# Reading a Nanobody Interface, One Mutation at a Time

The target is a phage gp6-like head-tail connector protein from Clostridium, possibly only one domain of it. The binder is a nanobody, a single antibody domain that reaches its target mainly through three loops, CDR1, CDR2 and CDR3.

Target sequence: MNNILEDLKLKLNITWEDQDELLNHIINSSKEYLNYIAGRSIDYTMPFNKSILLECCRYDYNNARELFEINFNRELIALQIKNLVTEVNYDIK

Starting binder sequence: QVQLVESGGALVQPGGSLRLSCAASGFTVSRYNMRWYRQAPGKEREWVAGMTAFAGYTSYEDSVKGRFTISRDDARNTVYLQMNSLKPEDTAVYYCNVFRYGDYWGQGTQVTVSS

Folding the sequences together gives this model.
Amino acid sequence: MNNILEDLKLKLNITWEDQDELLNHIINSSKEYLNYIAGRSIDYTMPFNKSILLECCRYDYNNARELFEINFNRELIALQIKNLVTEVNYDIK
Amino acid sequence: QVQLVESGGALVQPGGSLRLSCAASGFTVSRYNMRWYRQAPGKEREWVAGMTAFAGYTSYEDSVKGRFTISRDDARNTVYLQMNSLKPEDTAVYYCNVFRYGDYWGQGTQVTVSS
């Protein structure tokens, strides 16, 4: 499994472990938000999904979360539309 | 307590029309992506149509484009599927769907298109 934490630390230029708990919390909350936007649990190993997750995390880490929706509005709309069509068949029950 | 209740399914002749309703409770339909699926006997459930939260962009499976229209009534907290020019291959149980920490489904409503 790709380590989202490692990639986020690289993006933020963080080289030590004392912020790992904070960063994992940011990752989890950002996944919940983006899954809500997409209307489905999405695969964050896919490049587009991973890229937008890392940007969401970066904004949150920099106390600028309110700007993420503004600055990435087009990407969030694309995420919604892409995920209206399910990529996986889903059985009832 | 999210709940979805589909209604409006019926037996109809080919070329006919039906409007399905999905009454939602426990959440506001305009704040979530909403979807219709259908499942014919012996087949996997397939996506039919969807509408995005807020702006309400719509998308349709190719075989229903131009015949089916998804819409929502925010005052009634209800999503609709208007089905025109119905064909025998549209025969299925139709399900409404929303994602909130997992997928929620209604009980389904049976649509049968037969002479």

Structures and binding outcomes alike are computed by a structure prediction model that judges the interface; none are measured. Residues are numbered sequentially along each chain.

In the starting model, the nanobody sits across two target helices and the loops that follow them. The first helix offers Glu32, Asn35, Tyr36, Ile37 and Ala38, and leads into a loop with Gly39, Arg40 and Ser41. The second offers Ile77, Gln80, Ile81 and Asn83, followed by Leu84 and Val85. The binder's CDR1 works mostly along the end of the first helix, where the Arg35 side chain hydrogen-bonds to the backbone of Ala38, Gly39 and Asn83. CDR2 lies over the second helix, with Thr52 on Gln80 and Tyr57 on Ile77 and Ile81. In CDR3, Phe99 covers Asn35, Gly39, Arg40 and Ser41.

Each trial below changes the parent sequence, meaning the best design so far. Try to answer before reading the result.

## Trial 1: Arg31Phe/Phe54Arg/Asp103Thr

Is the Arg31Phe/Phe54Arg/Asp103Thr variant predicted to be the better binder here?

Result: No, predicted far worse. The parent sequence stays as it is. In the parent, binder Arg31 makes a backbone hydrogen bond to target Tyr36, Phe54 only grazes that same tyrosine, and Asp103 rests against target Tyr90. The model finds no placement it trusts for the triple mutant, so its new contacts can't be read. With three mutations made together, the loss can't be assigned to any one of them.

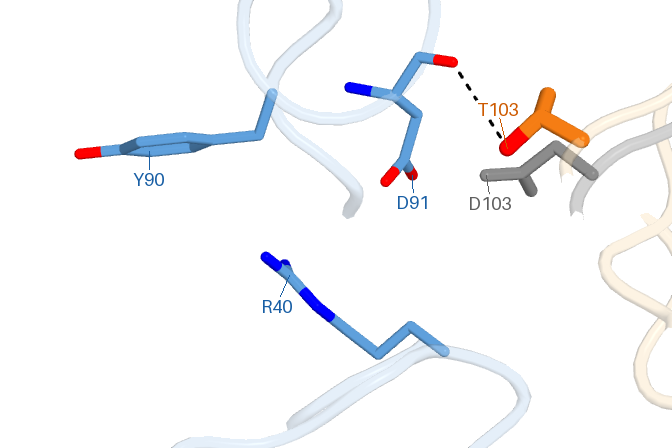
Close-up of Asp103Thr near target residues Arg40, Tyr90 and Asp91, with the old side chain in gray, the new one in orange and the target's residues in blue. Each close-up shows one of several predicted models, with close polar atoms joined by dashes; some don't hold up in repeat predictions, and the text doesn't count them.

## Trial 2: Asn33Ala

True or false: Asn33Ala would boost the binder's predicted affinity for the target.

Result: True, predicted affinity goes up, and Ala33 joins the parent sequence. This is not obvious from the contacts. The Asn33 side chain in CDR1 hydrogen-bonds to the backbone of target Ile37 and Ala38 and packs against Gly39; Ala33 keeps only light contact with Ala38, Gly39 and Leu84. Elsewhere, binder Thr52 gains packing on Ile81, while Trp105 lets go of Tyr90. These changes don't clearly explain the improvement.

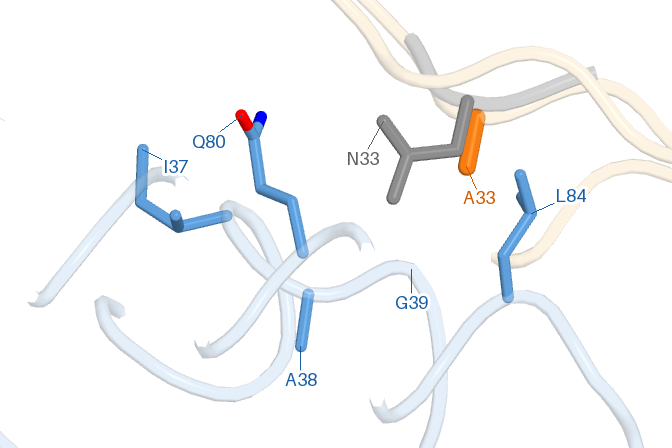
Close-up of Asn33Ala with target residues Ile37, Ala38, Gly39, Gln80 and Leu84.

## Trial 3: Gly50Phe/Tyr57His

Quick sanity check on Gly50Phe/Tyr57His: predicted gain, loss, or wash?

Result: Loss, and a large one in the prediction. The parent sequence is kept. Both positions belong to CDR2. Gly50 lightly touches target Leu84, and Tyr57 packs on Ile77 and Ile81. The variant has no reliable modelled pose. One plausible reason is size: Phe50 puts a bulky ring where glycine has no side chain at all. Still, Tyr57 changes at the same time, so the two effects remain tangled.

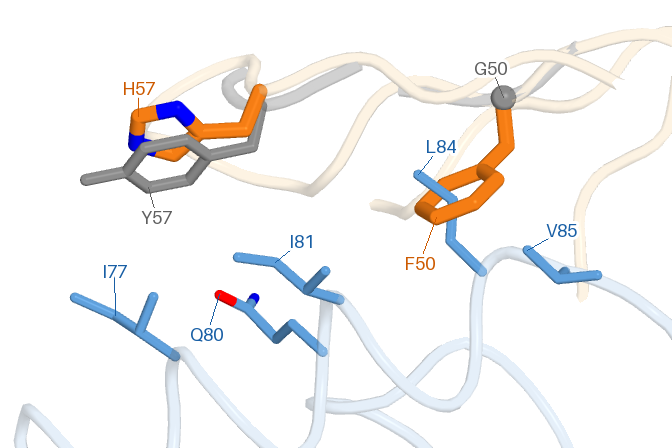
Close-up of Tyr57His and Gly50Phe, laid onto the earlier design's pose, with target residues Ile77, Gln80, Ile81, Leu84 and Val85.

## Trial 4: Ala33Asn/Ala53Gly/Ser59Tyr

Is the Ala33Asn/Ala53Gly/Ser59Tyr variant predicted to be the better binder here?

Result: Yes, predicted better, and all three mutations enter the parent sequence. Asn33 returns, but with different partners: its side chain now hydrogen-bonds to the backbone of target Ala38 and Gln80 and packs on Gln80 and Leu84. Gly53 forms a backbone hydrogen bond to Gln80, which Ala53 merely brushed. Tyr59 packs on Ile81 and Leu84, where Ser59 had only faint contacts.

Nearby, binder Arg31 exchanges its backbone bond to Tyr36 for one to Gln80 and adds a salt bridge with Glu69. That pairing of opposite charges may help, but the gain belongs to the set, not to any single mutation. There are losses too, including Phe54's packing on Tyr36.

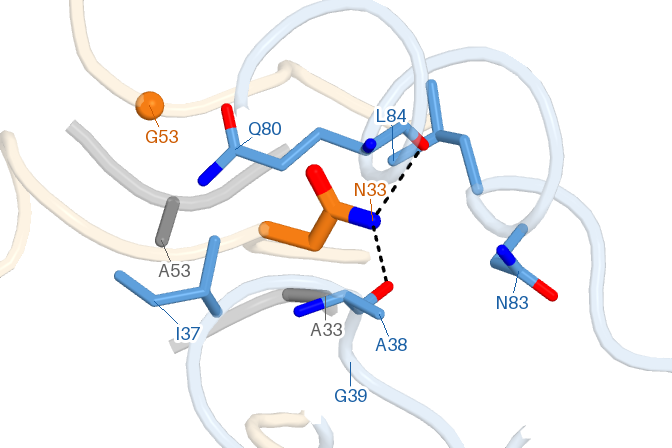
Close-up of Ala33Asn and Ala53Gly with target residues Ile37, Ala38, Gly39, Gln80, Asn83 and Leu84.

## Trial 5: Thr52Tyr

True or false: Thr52Tyr would boost the binder's predicted affinity for the target.

Result: False; predicted affinity drops sharply, and the parent sequence stands. Thr52 is a small CDR2 residue packed on target Gln80 and Ile81. With tyrosine there, the model no longer commits to a pose, so no replacement contacts can be described. Tyrosine is much larger than threonine, and the likely inference is that this part of the interface lacks room for it.

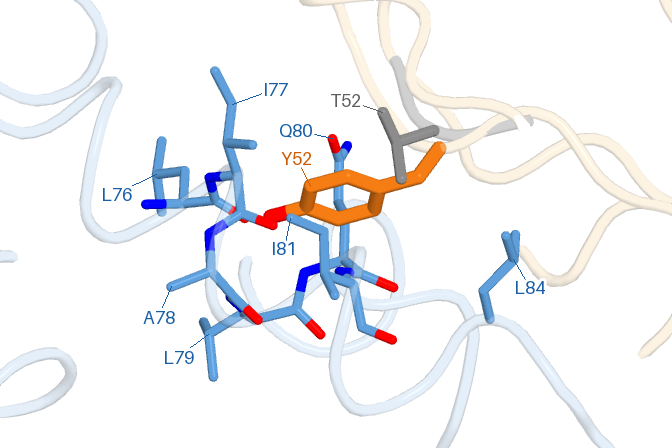
Close-up of Thr52Tyr, laid onto the earlier design's pose, with target residues Leu76, Ile77, Ala78, Leu79, Gln80, Ile81 and Leu84.

## Trial 6: Arg35Leu/Phe99His

Quick sanity check on Arg35Leu/Phe99His: predicted gain, loss, or wash?

Result: Loss, again predicted to be large, so neither mutation is carried forward. In the parent, the Arg35 side chain hydrogen-bonds to the backbone of target Gly39, Asn83 and Leu84. Phe99, in CDR3, packs on Asn35, Gly39, Arg40 and Ser41. The double mutant gives no dependable pose. Leucine's side chain cannot form hydrogen bonds, which probably contributes, though the simultaneous change at Phe99 prevents a clean verdict.

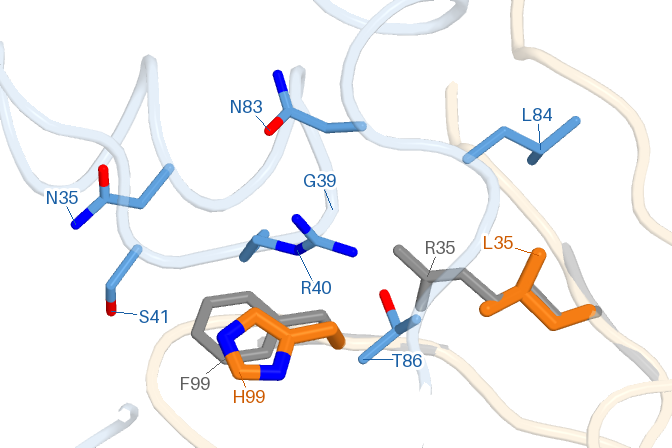
Close-up of Phe99His and Arg35Leu, laid onto the earlier design's pose, with target residues Asn35, Gly39, Arg40, Ser41, Asn83, Leu84 and Thr86.

## Trial 7: Met51Asn/Phe99Arg/Arg100Tyr

Is the Met51Asn/Phe99Arg/Arg100Tyr variant predicted to be the better binder here?

Result: No, predicted far worse. The parent sequence remains in place. Met51 has only slight contact with target Leu84, but the two CDR3 residues do more: Phe99 covers Asn35, Gly39, Arg40 and Ser41, and Arg100 packs on Tyr36. The model can't place the variant with confidence. Putting a positively charged arginine at position 99, close to the target's own Arg40, may be unfavorable, but this trial doesn't separate it from the other two mutations.

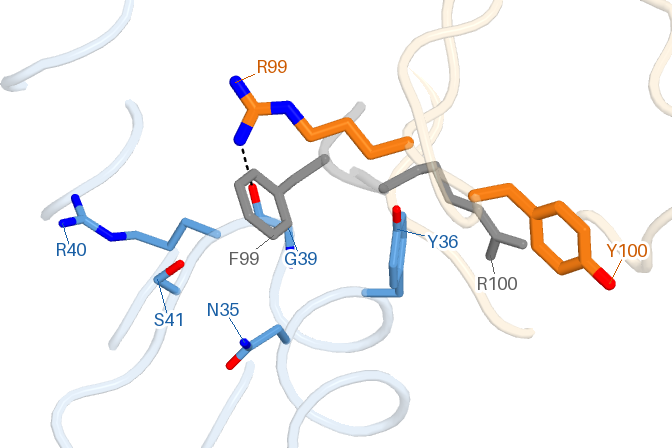
Close-up of Phe99Arg and Arg100Tyr with target residues Asn35, Tyr36, Gly39, Arg40 and Ser41.

## Trial 8: Tyr32Phe/Thr52Leu

True or false: Tyr32Phe/Thr52Leu would boost the binder's predicted affinity for the target.

Result: False; predicted affinity falls a long way, and the parent sequence is retained. Tyr32 in CDR1 packs on target Tyr36 and Ile37, while Thr52 in CDR2 packs on Gln80 and Ile81. Both mutations remove a hydroxyl group, and leucine is also bulkier than threonine. No trustworthy pose emerges, and the pair alone can't show which change does the damage.

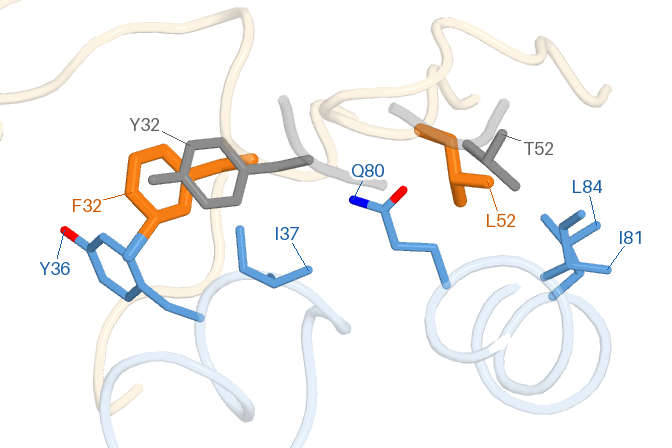
Close-up of Thr52Leu and Tyr32Phe with target residues Tyr36, Ile37, Gln80, Ile81 and Leu84.

## Trial 9: Thr52Gly

Quick sanity check on Thr52Gly: predicted gain, loss, or wash?

Result: Loss, and a large predicted one. Thr52 stays in the parent sequence. This is a single mutation, so the effect can be tied to position 52. Threonine's side chain packs on target Gln80 and Ile81; glycine has none to offer. Losing that packing is a reasonable explanation, although the model's failure to settle on a pose leaves the details open.

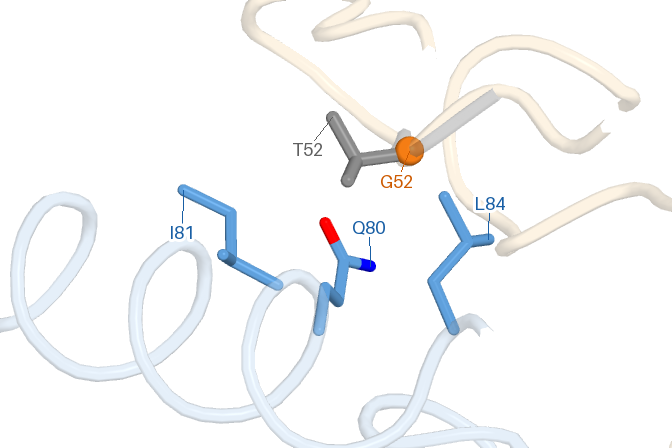
Close-up of Thr52Gly, laid onto the earlier design's pose, with target residues Gln80, Ile81 and Leu84.

## Trial 10: Tyr32Phe/Tyr57Leu

Is the Tyr32Phe/Tyr57Leu variant predicted to be the better binder here?

Result: Yes, predicted better. Phe32 and Leu57 both move into the parent sequence. Phe32 keeps the packing on target Tyr36 and Ile37. Leu57 still packs on Ile81 but gives up Ile77, which binder Ala55 now covers. Phe54 gains a backbone hydrogen bond to Gln80, while Tyr59 loses Ile81.

Both mutations remove a polar hydroxyl from residues facing largely nonpolar surface, which may suit the site. The credit is shared for now. Since Phe32 is tolerated here, Leu52 looks the likelier culprit in Trial 8.

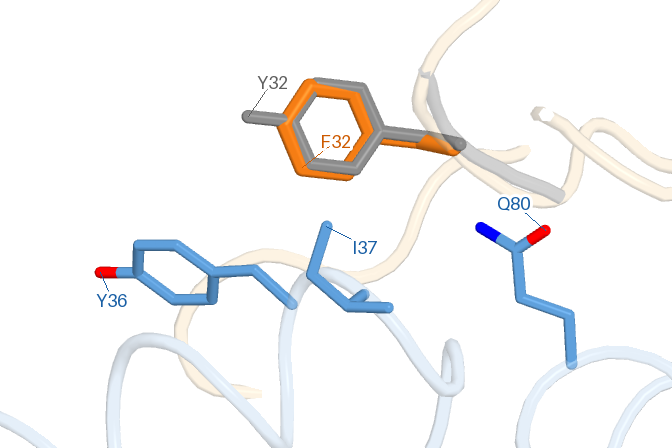
Close-up of Tyr32Phe with target residues Tyr36, Ile37 and Gln80.

## Trial 11: Tyr59Ser/Phe99Asn

True or false: Tyr59Ser/Phe99Asn would boost the binder's predicted affinity for the target.

Result: False; predicted affinity goes down steeply, leaving the parent sequence unchanged. Phe99 packs on target Asn35, Tyr36, Gly39, Arg40 and Ser41. Asn99 keeps only a backbone hydrogen bond to Tyr36. Ser59 merely brushes Ile92, where Tyr59 had packed on Leu84. The whole binder shifts, and side-chain hydrogen bonds from Asn33 and Arg35 to the target's backbone disappear. Replacing a large nonpolar ring with small, polar asparagine could weaken the CDR3 contact, but Tyr59Ser is also in play.

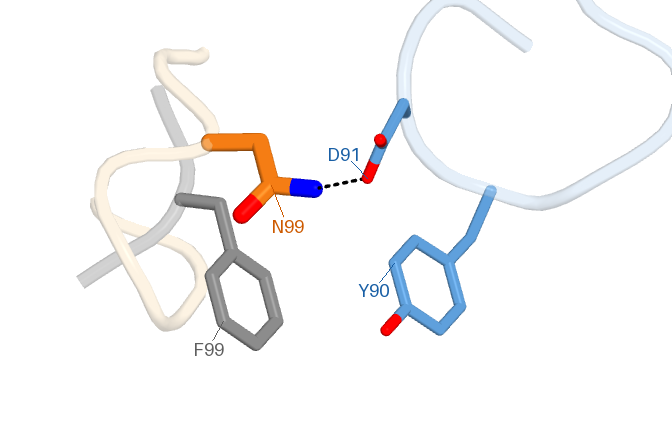
Close-up of Phe99Asn, with the old binder laid onto the new pose, and target residues Tyr90 and Asp91.

## Trial 12: Thr52Asn

Quick sanity check on Thr52Asn: predicted gain, loss, or wash?

Result: Loss, with a large predicted drop, so Thr52 is kept. The contacts look deceptively healthy: Asn52 hydrogen-bonds to target Gln80 and still packs on Ile81. What goes missing is threonine's packing on Gln80. Asparagine is more polar than threonine and may suit this partly nonpolar spot less well, yet the listed contacts alone hardly account for so large a fall.

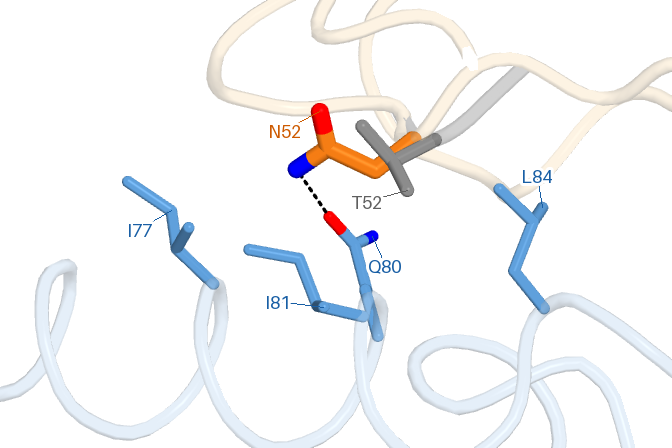
Close-up of Thr52Asn with target residues Ile77, Gln80, Ile81 and Leu84.

## Trial 13: Phe32Tyr/Gly53Ala/Tyr59Ser

Is the Phe32Tyr/Gly53Ala/Tyr59Ser variant predicted to be the better binder here?

Result: No, predicted far worse, and the parent sequence holds. Tyr32 packs on target Tyr36 but no longer on Ile37. Ala53 loses Gly53's backbone hydrogen bond to Gln80, and Ser59 makes only marginal contact with Leu84 and Val85. Arg31 also loses its salt bridge with Glu69 and its backbone bond to Gln80, regaining one to Tyr36. The loss of the charge pair may matter, but three mutations share the blame.

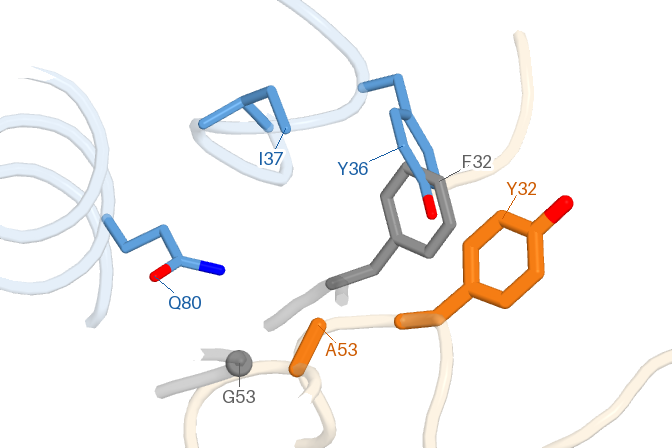
Close-up of Phe32Tyr and Gly53Ala with target residues Tyr36, Ile37 and Gln80.

## Trial 14: Phe99Met

True or false: Phe99Met would boost the binder's predicted affinity for the target.

Result: False; predicted affinity plunges, and Phe99 remains in the parent sequence. Here position 99 is tested by itself. Phenylalanine packs on target Asn35, Tyr36, Gly39, Arg40 and Ser41, and with methionine the model loses confidence in any pose. Methionine is also nonpolar but has no aromatic ring, which suggests that greasiness alone isn't enough at this position.

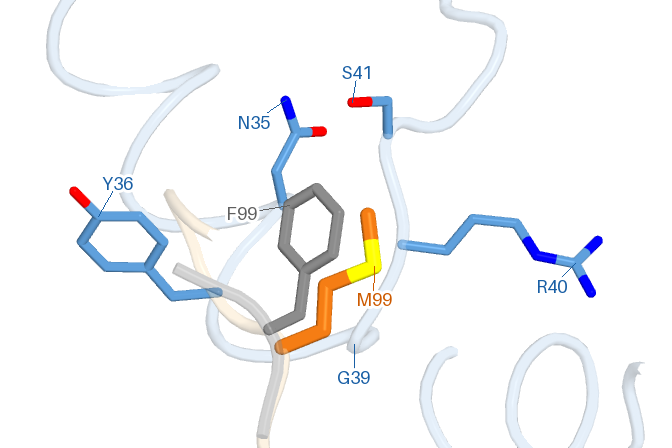
Close-up of Phe99Met, laid onto the earlier design's pose, with target residues Asn35, Tyr36, Gly39, Arg40 and Ser41.

## Trial 15: Tyr59Ala

Quick sanity check on Tyr59Ala: predicted gain, loss, or wash?

Result: Wash. The two are predicted to be about equal, so the parent sequence keeps Tyr59. Tyrosine packs on target Leu84, whereas alanine only skims Leu84 and Val85. Shedding most of a large side chain at almost no predicted cost suggests that Tyr59 adds little in this setting, despite its visible contact.

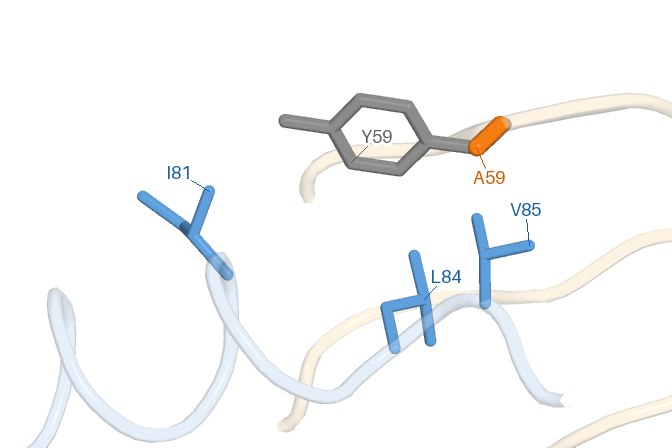
Close-up of Tyr59Ala with target residues Ile81, Leu84 and Val85.

## Trial 16: Leu57Tyr

Is the Leu57Tyr variant predicted to be the better binder here?

Result: No, predicted worse, by a plain margin rather than a drastic one. Leu57 stays in the parent sequence. Tyr57 actually touches more, packing on target Ile77 as well as Ile81, and Tyr59 regains Ile81. In exchange, Phe54 loses its packing on Leu76 and its backbone bond to Gln80, and Ala55 loses Ile77. The losses around Phe54 may outweigh the gains. This trial isolates position 57 and supports leucine there alongside Phe32.

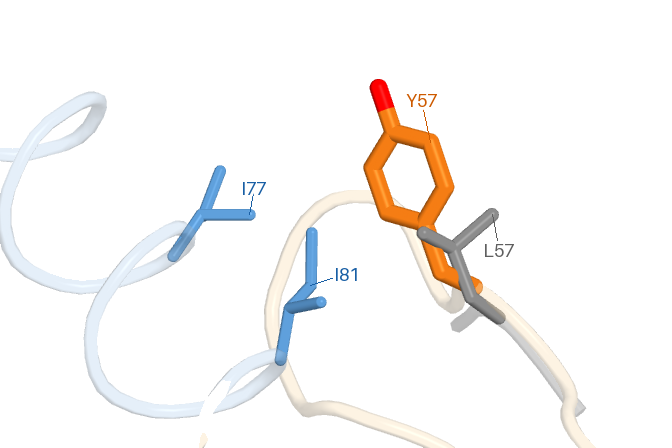
Close-up of Leu57Tyr with target residues Ile77 and Ile81.

## Trial 17: Phe54Leu

True or false: Phe54Leu would boost the binder's predicted affinity for the target.

Result: False; predicted affinity drops heavily, so Phe54 is retained. Phe54 packs on target Ile37, Glu69, Leu76, Ile77 and Gln80 and makes a backbone hydrogen bond to Gln80. Leu54 preserves that bond and the packing on Leu76, Ile77 and Gln80, but loses Ile37 and Glu69. Leucine is smaller and lacks a ring, so it probably can't span both helices as phenylalanine does.

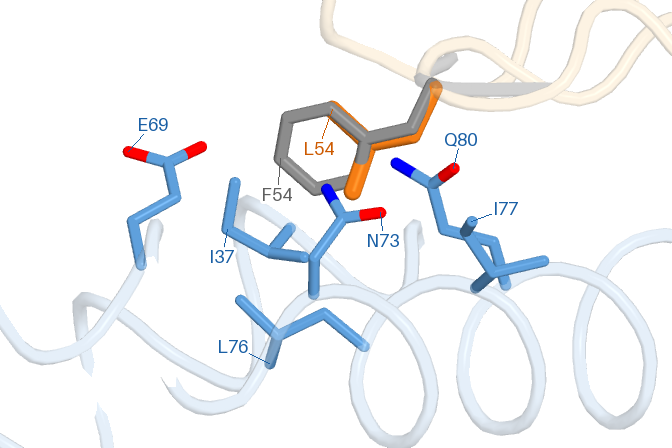
Close-up of Phe54Leu with target residues Ile37, Glu69, Asn73, Leu76, Ile77 and Gln80.

## Trial 18: Gly53Ser

Quick sanity check on Gly53Ser: predicted gain, loss, or wash?

Result: Loss, predicted to be large, and the parent sequence keeps Gly53. Glycine contributes a backbone hydrogen bond to target Gln80. Serine could in principle make the same kind of bond, yet the model offers no pose worth trusting. Even a small added side chain may be unwelcome here.

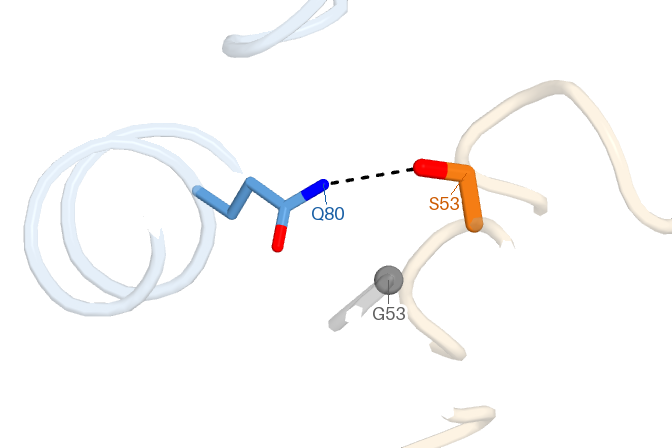
Close-up of Gly53Ser with target residue Gln80.

## Trial 19: Phe32Leu/Asn33Ser/Ala55Tyr

Is the Phe32Leu/Asn33Ser/Ala55Tyr variant predicted to be the better binder here?

Result: No, predicted far worse; the parent sequence is unchanged. Phe32 packs on target Tyr36 and Ile37, Asn33 hydrogen-bonds through its side chain to the backbone of Ala38 and Gln80, and Ala55 packs on Ile77. The variant's pose is too uncertain to interpret. Tyrosine is far bulkier than alanine and may crowd position 55, but no single mutation can be blamed.

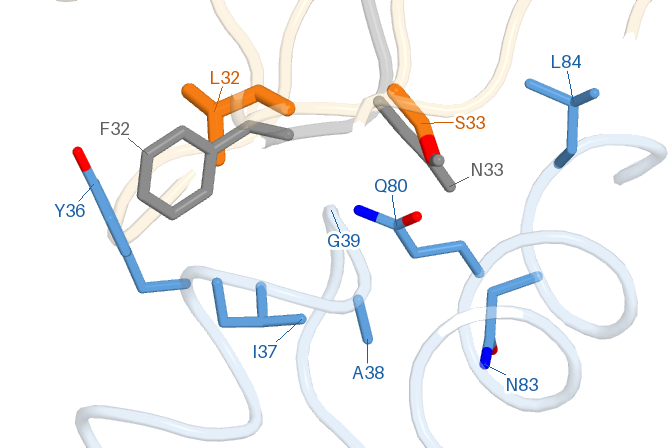
Close-up of Asn33Ser and Phe32Leu with target residues Tyr36, Ile37, Ala38, Gly39, Gln80, Asn83 and Leu84.

## The final design

The best design overall is the parent sequence established in Trial 10. It differs from the start by Tyr32Phe, Ala53Gly, Tyr57Leu and Ser59Tyr, and is predicted to bind far better, with a confidently modelled interface.

Final binder sequence: QVQLVESGGALVQPGGSLRLSCAASGFTVSRFNMRWYRQAPGKEREWVAGMTGFAGLTYYEDSVKGRFTISRDDARNTVYLQMNSLKPEDTAVYYCNVFRYGDYWGQGTQVTVSS

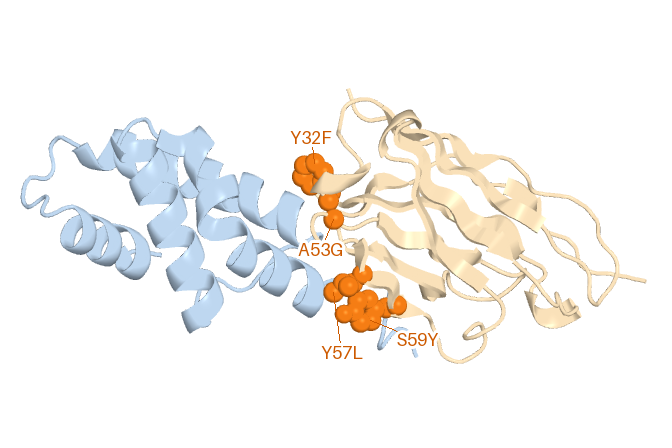
The whole final complex, with the target in pale blue, the binder in pale orange and the side chains that differ from the start as orange spheres.

## What this target wants from a binder

The predictions favor a binder that fills the groove between the two target helices with well-fitted nonpolar side chains and anchors its edges with hydrogen bonds.

Phe54 and Phe99 carry much of the interface. Position 54 favors a large aromatic ring reaching Ile37, Glu69, Leu76, Ile77 and Gln80; leucine falls well short. Position 99 also favors phenylalanine: methionine fails alone, and histidine, arginine and asparagine fail in combinations.

Position 52 favors threonine. Glycine, asparagine and tyrosine each fail alone, and leucine fails alongside Phe32, so both the size and the character of the side chain seem to matter. Position 53 favors glycine beside Gln80; serine fails alone, and alanine does worse within a set. Leucine is preferred to tyrosine at 57, while position 59 is forgiving, at least toward alanine.

In CDR1, Phe32 suits Tyr36 and Ile37, although its own contribution is never isolated. Arg35 appears valuable for its hydrogen bonds to the target's backbone, but it is tested only together with Phe99. Asn33 depends on context: alanine is better in the starting design, yet asparagine belongs to the later, stronger set. Arg31 offers a charge partner for Glu69.

What to avoid, on these predictions, is bulk at position 52, any added side chain at 53, and the loss of the aromatic ring at 54 or 99. A contact count can also mislead: Tyr57 touches more than Leu57 and still ranks lower.